# A helical minibinder against a RelE/ParE family toxin

The starting design is an 80-residue helical minibinder that lays its second helix across the strands of its target, a RelE/ParE family toxin from a type II toxin-antitoxin system. Binding has not been measured, and every structure and outcome here is a computed prediction.

Target sequence: MKPITFVGDSLDRLREFPEDARASAGHQPHQVQQGRLPDDWKPMTTIGQGVCEIRVREESGAFRVIYLATLPDAVLVLHAFRKKTQKTPQRDIDLARHRLSLWRS

Starting design: NAKEEYRYMSPQEKLNALEGFLMILIAIFKLFGAITEEDAKEIVSLWEEYKKTGDFKKFLRKLKKNFPNLYKAYMRILKQ

Modelled complex:
């Protein structure tokens, strides 16, 4: 299994999500847990080939994980952030693209 | 062809994406306290067994039995 590499502060940003959201994701007794875990996955080719976004959590808002999984020897987590709207903010897209470009340079 | 790059991954690219998605789910479940580090190592071991044997049904069956919430999340994405 290839390792996960968290680029920049992406792990710290993921860890900033609220504790009650973490408890809900891990200990929900109902089918709400199914809706609170990654339930939307899409390509993000505007960032780069093979880049994907996963949506996680709905009760206190959604957060997103942008990652690249097609490298032969790693999964890169490029960014994690909280989103209240359907559109991914341009600043978060630009950060993920910037981190990917630095990684490949 | 940007359209094919966006919409049509090769079979190997799709397999890599699914492996990456599994790893992201494991990381999220660990972070949220839903599984332990030992659980995470077991799930990785199940995936590696699938890669060696080609038996995806066995992987899914074991994942469902031992980690049902993670299994449900994984299957929802596979169906999209």
């Amino acid at each position: 299994m290839k390792p996960i590499t968290f680029v920049g502060d992406s792990l710290d940003r993921l860890r900033e999500f609220p504790e009650d959201a973490r408890a809900s994701a891990g200990h929900q007794p109902h089918q709400v847990q199914q809706g609170r875990l990654p339930d939307d996955w899409k390509p993000m080719t505007t960032i780069g080939q093979g880049v994907c976004e996963i949506r996680v959590r709905e009760e206190s808002g959604a957060f997103r994980v942008i990652y690249l999984a097609t490298l032969p020897d790693a999964v890169l987590v490029l960014h994690a952030f909280r989103k209240k709207t359907q559109k991914t903010p341009q600043r978060d897209i630009d950060l993920a693209r910037h981190r990917l470009s630095l990684w490949r340079s | 062809n940007a359209k094919e790059e966006y919409r049509y991954m090769s079979p190997q690219e799709k397999l890599n994406a699914l492996e990456g998605f599994l790893m992201i789910l494991i990381a999220i479940f660990k972070l949220f306290g839903a599984i332990t580090e030992e659980d995470a190592k077991e799930i990785v071991s199940l995936w590696e067994e699938y890669k060696k044997t080609g038996d995806f049904k066995k992987f899914l069956r074991k994942l469902k039995k031992n980690f049902p919430n993670l299994y449900k999340a994984y299957m929802r994405i596979l169906k999209q």

Along binder helix 2, Glu19 and Met23 meet the target's N-terminal residues, Ile24 rests on the target's Tyr67 and Val75, and Leu25 and Phe29 lie against its Pro38 and Leu37. Helix 3 gathers Val44, Trp47 and Glu48 around the target's Met1. Helix 1 touches the target's Gln49, and helix 5 reaches its Asp39 and Trp41. Each step below mutates the best design so far, called the incumbent, and is judged against it.

## Helix 2 across the target's strands and N-terminus

Would swapping the starting design for a variant with A17K, G20K, A34V and K72H improve binding? No, the prediction is a large setback. Binder Ala17 and Gly20 originally graze the target's Ala69, with Gly20 also near its Val75, while Ala34 and Lys72 have no steady partner. The variant cannot be placed reliably. Long, charged lysines may not fit where the helix runs so close to the target, but no single mutation can be blamed.

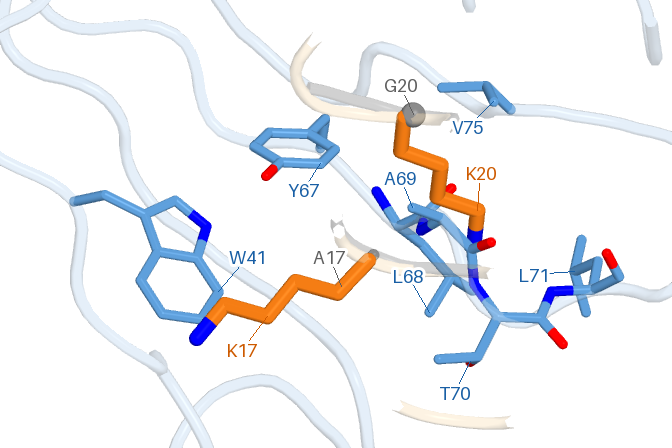
G20K and A17K, with the variant laid onto the earlier pose near target Tyr67, Ala69 and Val75; old side chains are gray, new ones orange and target residues blue. The close-ups each come from a single predicted structure, whose polar contacts are dashed; the text goes by what most predictions agree on, which may be fewer bonds.

Is E19L harmful or helpful? Harmful, the model suggests. Binder Glu19 lies against the target's Met1 and Lys2, and with leucine there the complex has no dependable pose. An acidic side chain plausibly suits the nearby lysine and amino terminus better than a hydrocarbon does. The starting design stays.

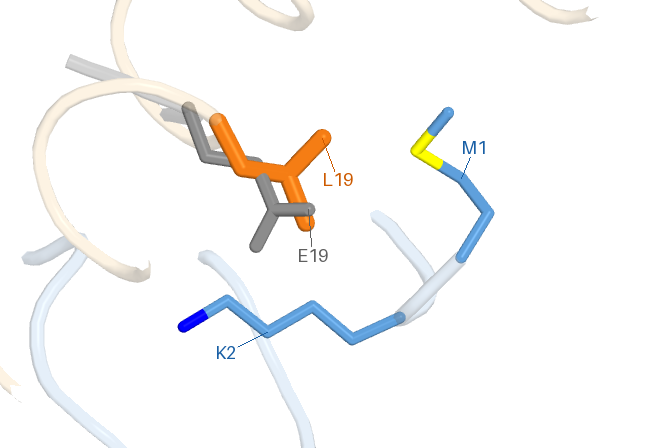
E19L beside target Met1 and Lys2.

What is your best estimate: does M23A strengthen, weaken or preserve binding? It strengthens predicted binding, and the variant becomes the incumbent. Binder Met23 touches the target's Met1 and Ile4, whereas alanine reaches only Met1. Elsewhere, however, binder Leu22, Ile28 and Phe32 pick up the target's Met1, Ile54 and Val56, respectively. The smaller side chain may let the whole helix settle more snugly.

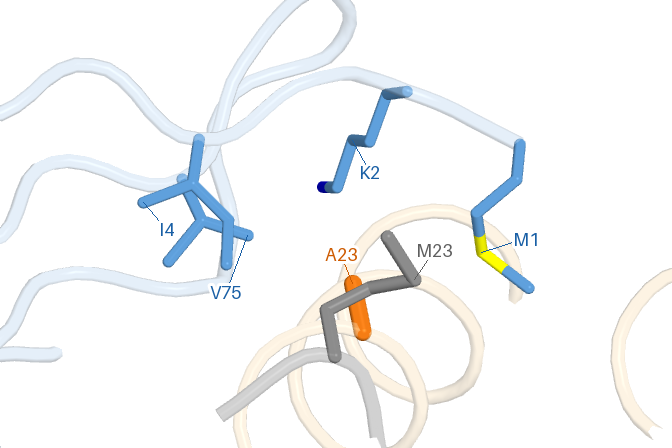
M23A among target Met1, Lys2, Ile4 and Val75.

Would trading the incumbent for its F21H variant give a better binder? Yes, a large predicted improvement, and F21H is carried forward with M23A. Binder Phe21 rests on the target's Tyr67 and Ala69. Histidine keeps both, adds the target's Trp41 and forms a hydrogen bond to Tyr67. Binder Asn16 and Glu19 also gain hydrogen bonds to the backbone of target Thr70 and Lys2. The likely advantage is a ring that still packs while offering the tyrosine a polar partner.

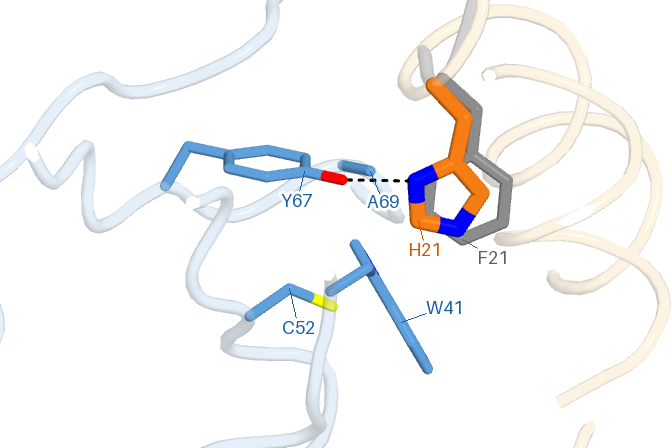
F21H with target Trp41, Cys52, Tyr67 and Ala69.

Does E19I harm or help? It harms the design, by this prediction. Isoleucine still touches the target's Lys2, but gives up the glutamate's contact with Met1 and its hydrogen bond to the Lys2 backbone. Binder Glu48 also loses its bond to the target's Met1 backbone, and His21 parts from the target's Trp41. As with leucine, a nonpolar residue seems a poor match for this polar spot.

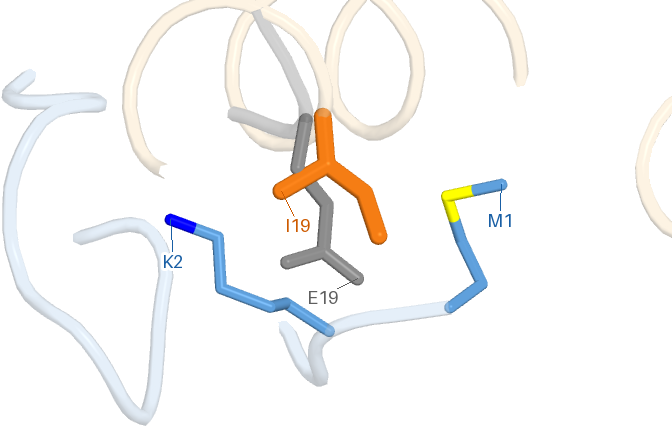
E19I next to target Met1 and Lys2.

## The flanking helices and the central face

Would you expect Y8K to strengthen, weaken or preserve binding? It preserves it, by this estimate, so the incumbent stays. Neither tyrosine nor lysine at this helix 1 position holds a steady contact with the target. Binder Ala2 gains the target's Pro43, and Glu5 bonds to the backbone of its Gly50, without evident benefit.

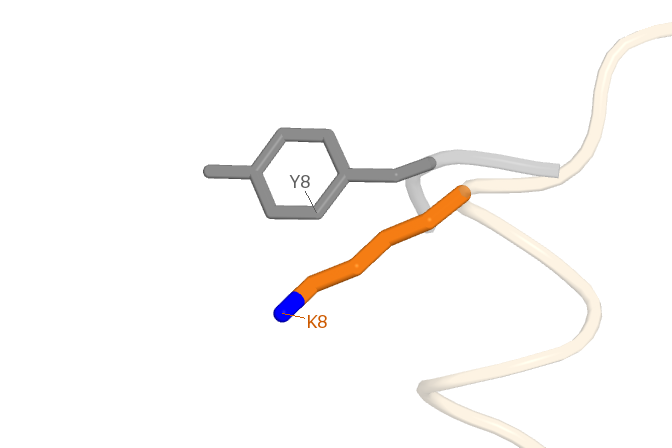
Y8K, with no target residue close enough to be drawn.

Would a variant carrying E13S, H21M, A34L and V44W improve on the incumbent? No, it is a severe computed setback, with no trustworthy pose. In the incumbent, Glu13 and Ala34 only brush the target's Thr70 and Leu37, Val44 sits against its Met1, and His21 bonds to its Tyr67. Methionine would forfeit that bond, and tryptophan might crowd Met1. Either is a reasonable suspect, but this step cannot separate the four mutations.

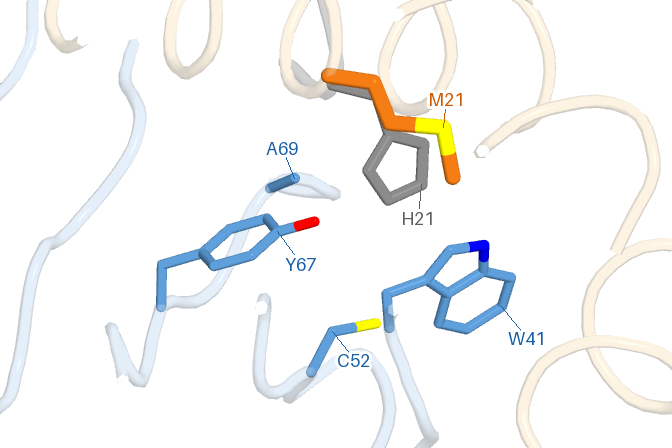
H21M with target Trp41, Cys52, Tyr67 and Ala69.

Is K41E harmful or helpful? Neither, according to the model. This helix 3 position has no lasting contact with the target before or after the mutation, which probably explains why even a charge reversal passes unnoticed. The incumbent keeps Lys41.

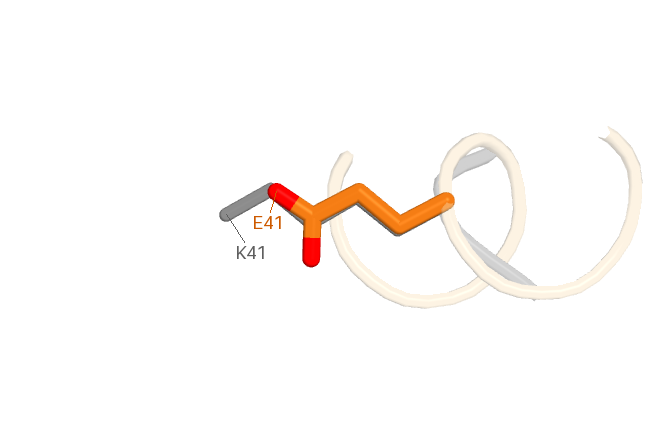
K41E, with no target residue within drawing range.

Taken together, do A17V, G20S, H21S and W47M strengthen, weaken or preserve binding? They preserve predicted binding, and none is carried forward. Binder Val17 now presses on the target's Ala69, and their backbones share a hydrogen bond. Where Gly20 only skims the surface, Ser20 bonds to the target's Lys2 and Ala69 backbone and touches its Val75. Ser21 loses the histidine's contacts with target Trp41 and Ala69 but keeps the bond to Tyr67, while Met47 takes the tryptophan's place against target Met1.

Small residues at binder positions 17 and 20 can thus be accommodated, and the bond to Tyr67 may matter more than the ring that supplies it. Gains and losses could also be cancelling.

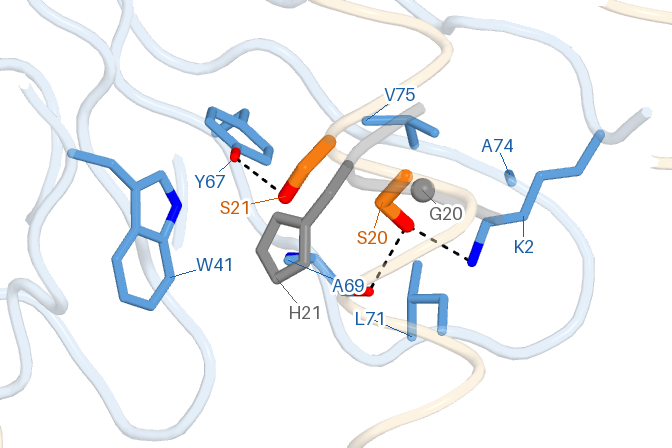
G20S and H21S near target Lys2, Trp41, Tyr67, Ala69 and Val75.

Would replacing the incumbent with the L31T variant be an advance? No, it is predicted to be a lateral change. Binder Leu31 lies on the target's Leu14, Arg15 and Pro18. The shorter threonine keeps Leu14 and Pro18, and binder Ile26 gains the target's Met1. This end of helix 2 appears to tolerate a smaller, more polar residue.

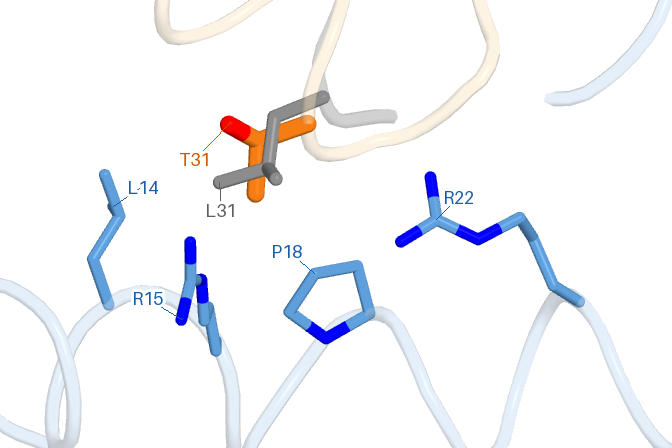
L31T near target Leu14, Arg15, Pro18 and Arg22.

Does E19Y hurt or help? It hurts badly in the prediction. Tyrosine still contacts the target's Met1 and Lys2, but the hydrogen bond to the Lys2 backbone disappears. Binder Leu22, Ala23 and Glu48 all lose their hold on Met1, although Ile24 gains the target's Val75. The bulky ring may disturb the fit around the target's N-terminus. Leucine, isoleucine and tyrosine all remove a negative charge, a plausible common reason for their poorer results.

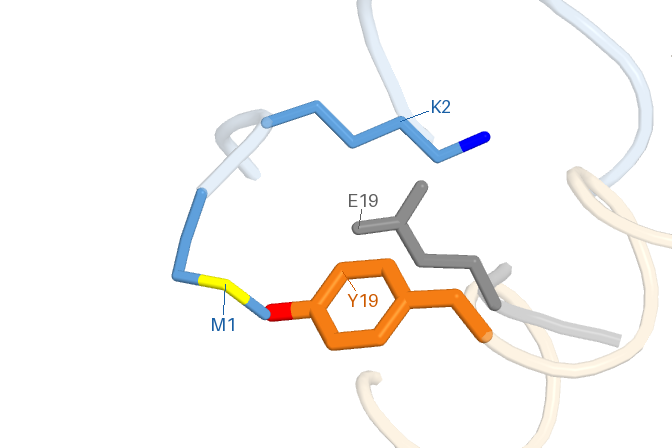
E19Y alongside target Met1 and Lys2.

## The rim of the interface

What would you estimate for R76H: stronger, weaker or unchanged binding? About unchanged, by this calculation. Arg76, on binder helix 5, touches the target's Asp39 and bonds to its backbone. Histidine instead leans on the neighbouring Asp40, with no such bond. That hydrogen bond therefore seems dispensable, though the incumbent retains its arginine.

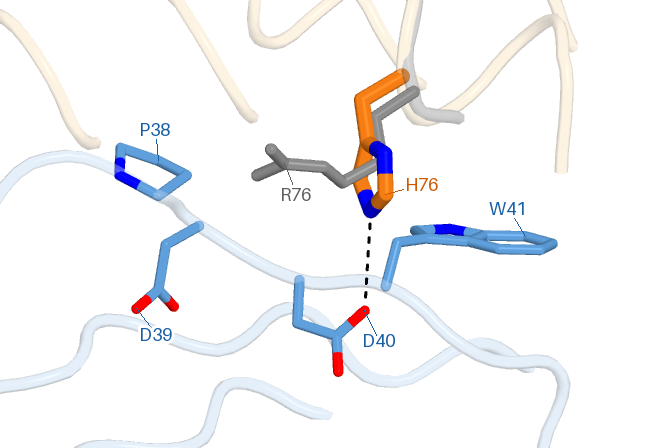
R76H by target Pro38, Asp39, Asp40 and Trp41.

Would switching to the W47I variant improve the design? No, the model sees a sideways move. Binder Trp47 rests against the target's Met1, which isoleucine scarcely reaches, and binder Ile24 gains the target's Val75. Several other binder residues surround Met1, perhaps making the large ring unnecessary.

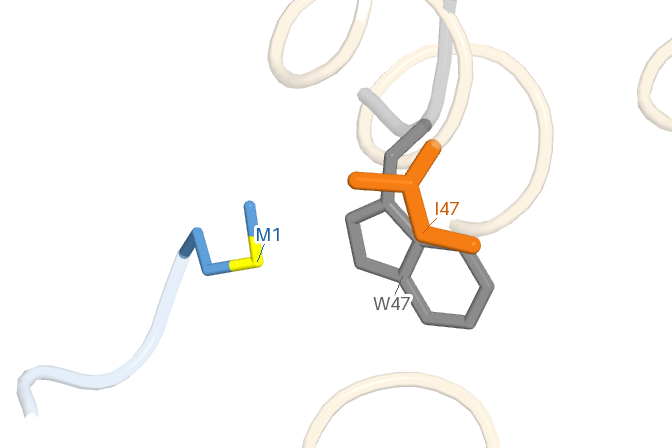
W47I and target Met1.

Is the combination of E5L, E13A, L22I and A34I harmful or helpful? Neither, as computed, and the incumbent stands. Binder position 5 shifts from the target's Gln49 to its Thr45. Ala13 and Ile34 turn glancing contacts with target Thr70 and Leu37 into firmer packing, and Ile22 stays on Met1, joined by Ile26. Meanwhile binder His21 loses the target's Ala69, and Leu25 and Ile28 lose its Pro38. Gains at the rim may be offset nearer the centre.

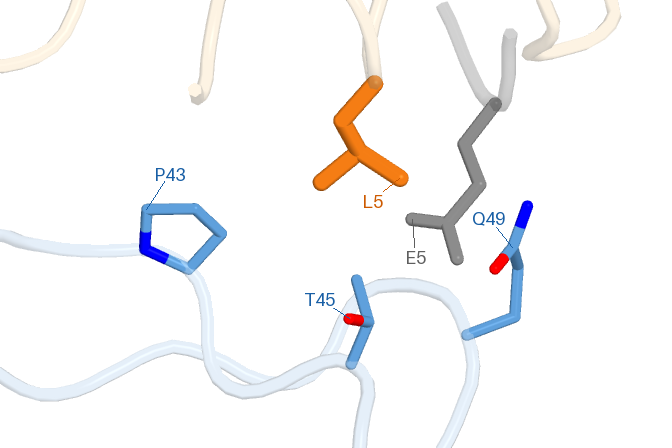
E5L near target Pro43, Thr45 and Gln49, with the old binder laid onto the new pose.

Does E5W, at your best guess, strengthen, weaken or preserve binding? It preserves it, by this estimate, and is not adopted. Binder Glu5 touches the target's Gln49, whereas tryptophan spreads across its Trp41, Pro43, Thr45, Gly50 and Cys52. Binder Met9 gains the target's Thr70, and His21 loses its Ala69. The contacts do not explain why so much added packing brings no benefit.

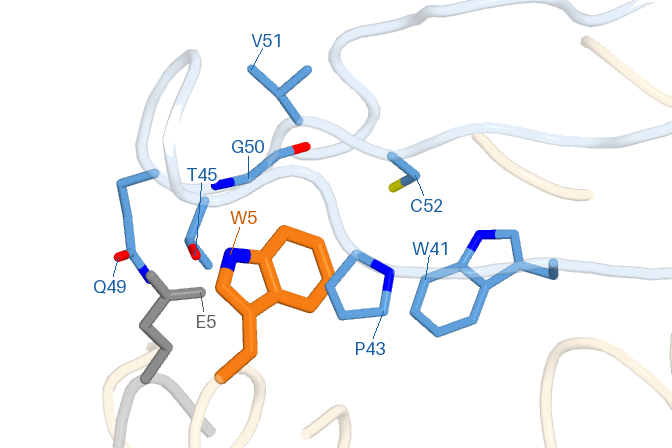
E5W with target Trp41, Pro43, Thr45, Gly50 and Cys52, the old binder laid onto the new pose.

## Helix 2 and the neighbouring strands and loops

Would exchanging the incumbent for a variant with N1S, A27L, N69M and Y74F improve binding? Yes, it is a predicted improvement, and all four mutations are carried forward. Binder Ala27 hardly reaches the target's Ile4, while leucine packs against both Ile4 and Phe6. Met69 touches the target's Leu37, as the asparagine does, and binder positions 1 and 74 remain without steady partners.

Binder Ala23, Ile24 and Ile26 gain the target's Ile4, Val75 and Met1. In return, Glu19 loses its bond to the target's Lys2 backbone, and His21 and Leu31 part from its Ala69 and Arg15. Leu27 covering a hydrophobic patch is an attractive explanation, but no variant tests it alone.

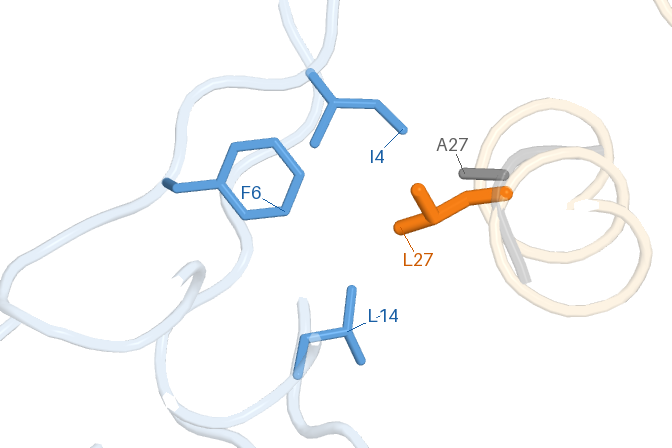
A27L with target Ile4, Phe6 and Leu14.

Is N16Y a harm or a help? Neither, the prediction says, so Asn16 stays. Both side chains lie along the target's Thr70, Leu71 and Pro72, and the binder's backbone at this position bonds to the target's Lys2 either way. Tyrosine drops the asparagine's hydrogen bond to the Thr70 backbone, so that bond may be minor, or the ring's packing may make up for it.

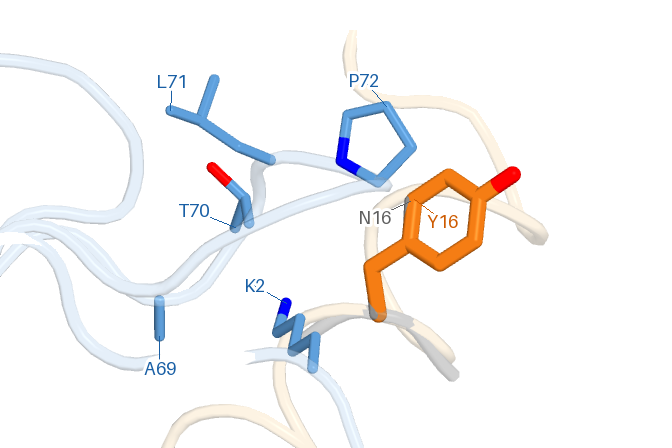
N16Y near target Lys2, Thr70, Leu71 and Pro72.

## The whole interface

The best design overall carries M23A, F21H, N1S, A27L, N69M and Y74F. It is predicted to be far better than the start, and its interface is modelled with confidence.

Final design: SAKEEYRYMSPQEKLNALEGHLAILILIFKLFGAITEEDAKEIVSLWEEYKKTGDFKKFLRKLKKNFPMLYKAFMRILKQ

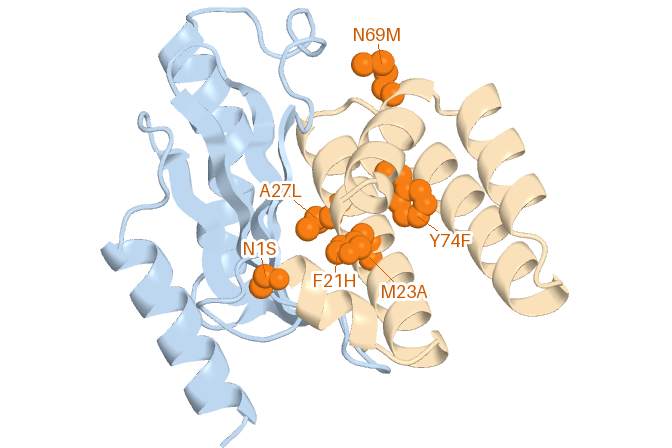
The whole final complex, with the target pale blue, the binder pale orange and side chains that differ from the start as orange spheres.

The predictions favor a binder whose helix 2 carries the interface on a mostly hydrophobic face. Binder Ile24 meets the target's Tyr67 and Val75, Ile28 its Ile54 and Val56, Leu25 and Phe29 its Pro38, and Phe32 its Phe17 and Phe63, though these binder positions are never varied. Leucine at 27, against the target's Ile4 and Phe6, is favored as part of a group.

The clearest preferences are for a small residue such as alanine at binder position 23, a hydrogen-bonding partner for the target's Tyr67 at 21, with histidine best supported, and glutamate at 19 beside the target's Met1 and Lys2. Binder positions 5, 8, 16, 31, 41, 47 and 76 accept the replacements tried with little computed effect. The predictions argue against hydrophobic or aromatic residues at 19. Less certainly, because the mutations come in groups, they also discourage lysines at 17 and 20, methionine at 21 and tryptophan at 44.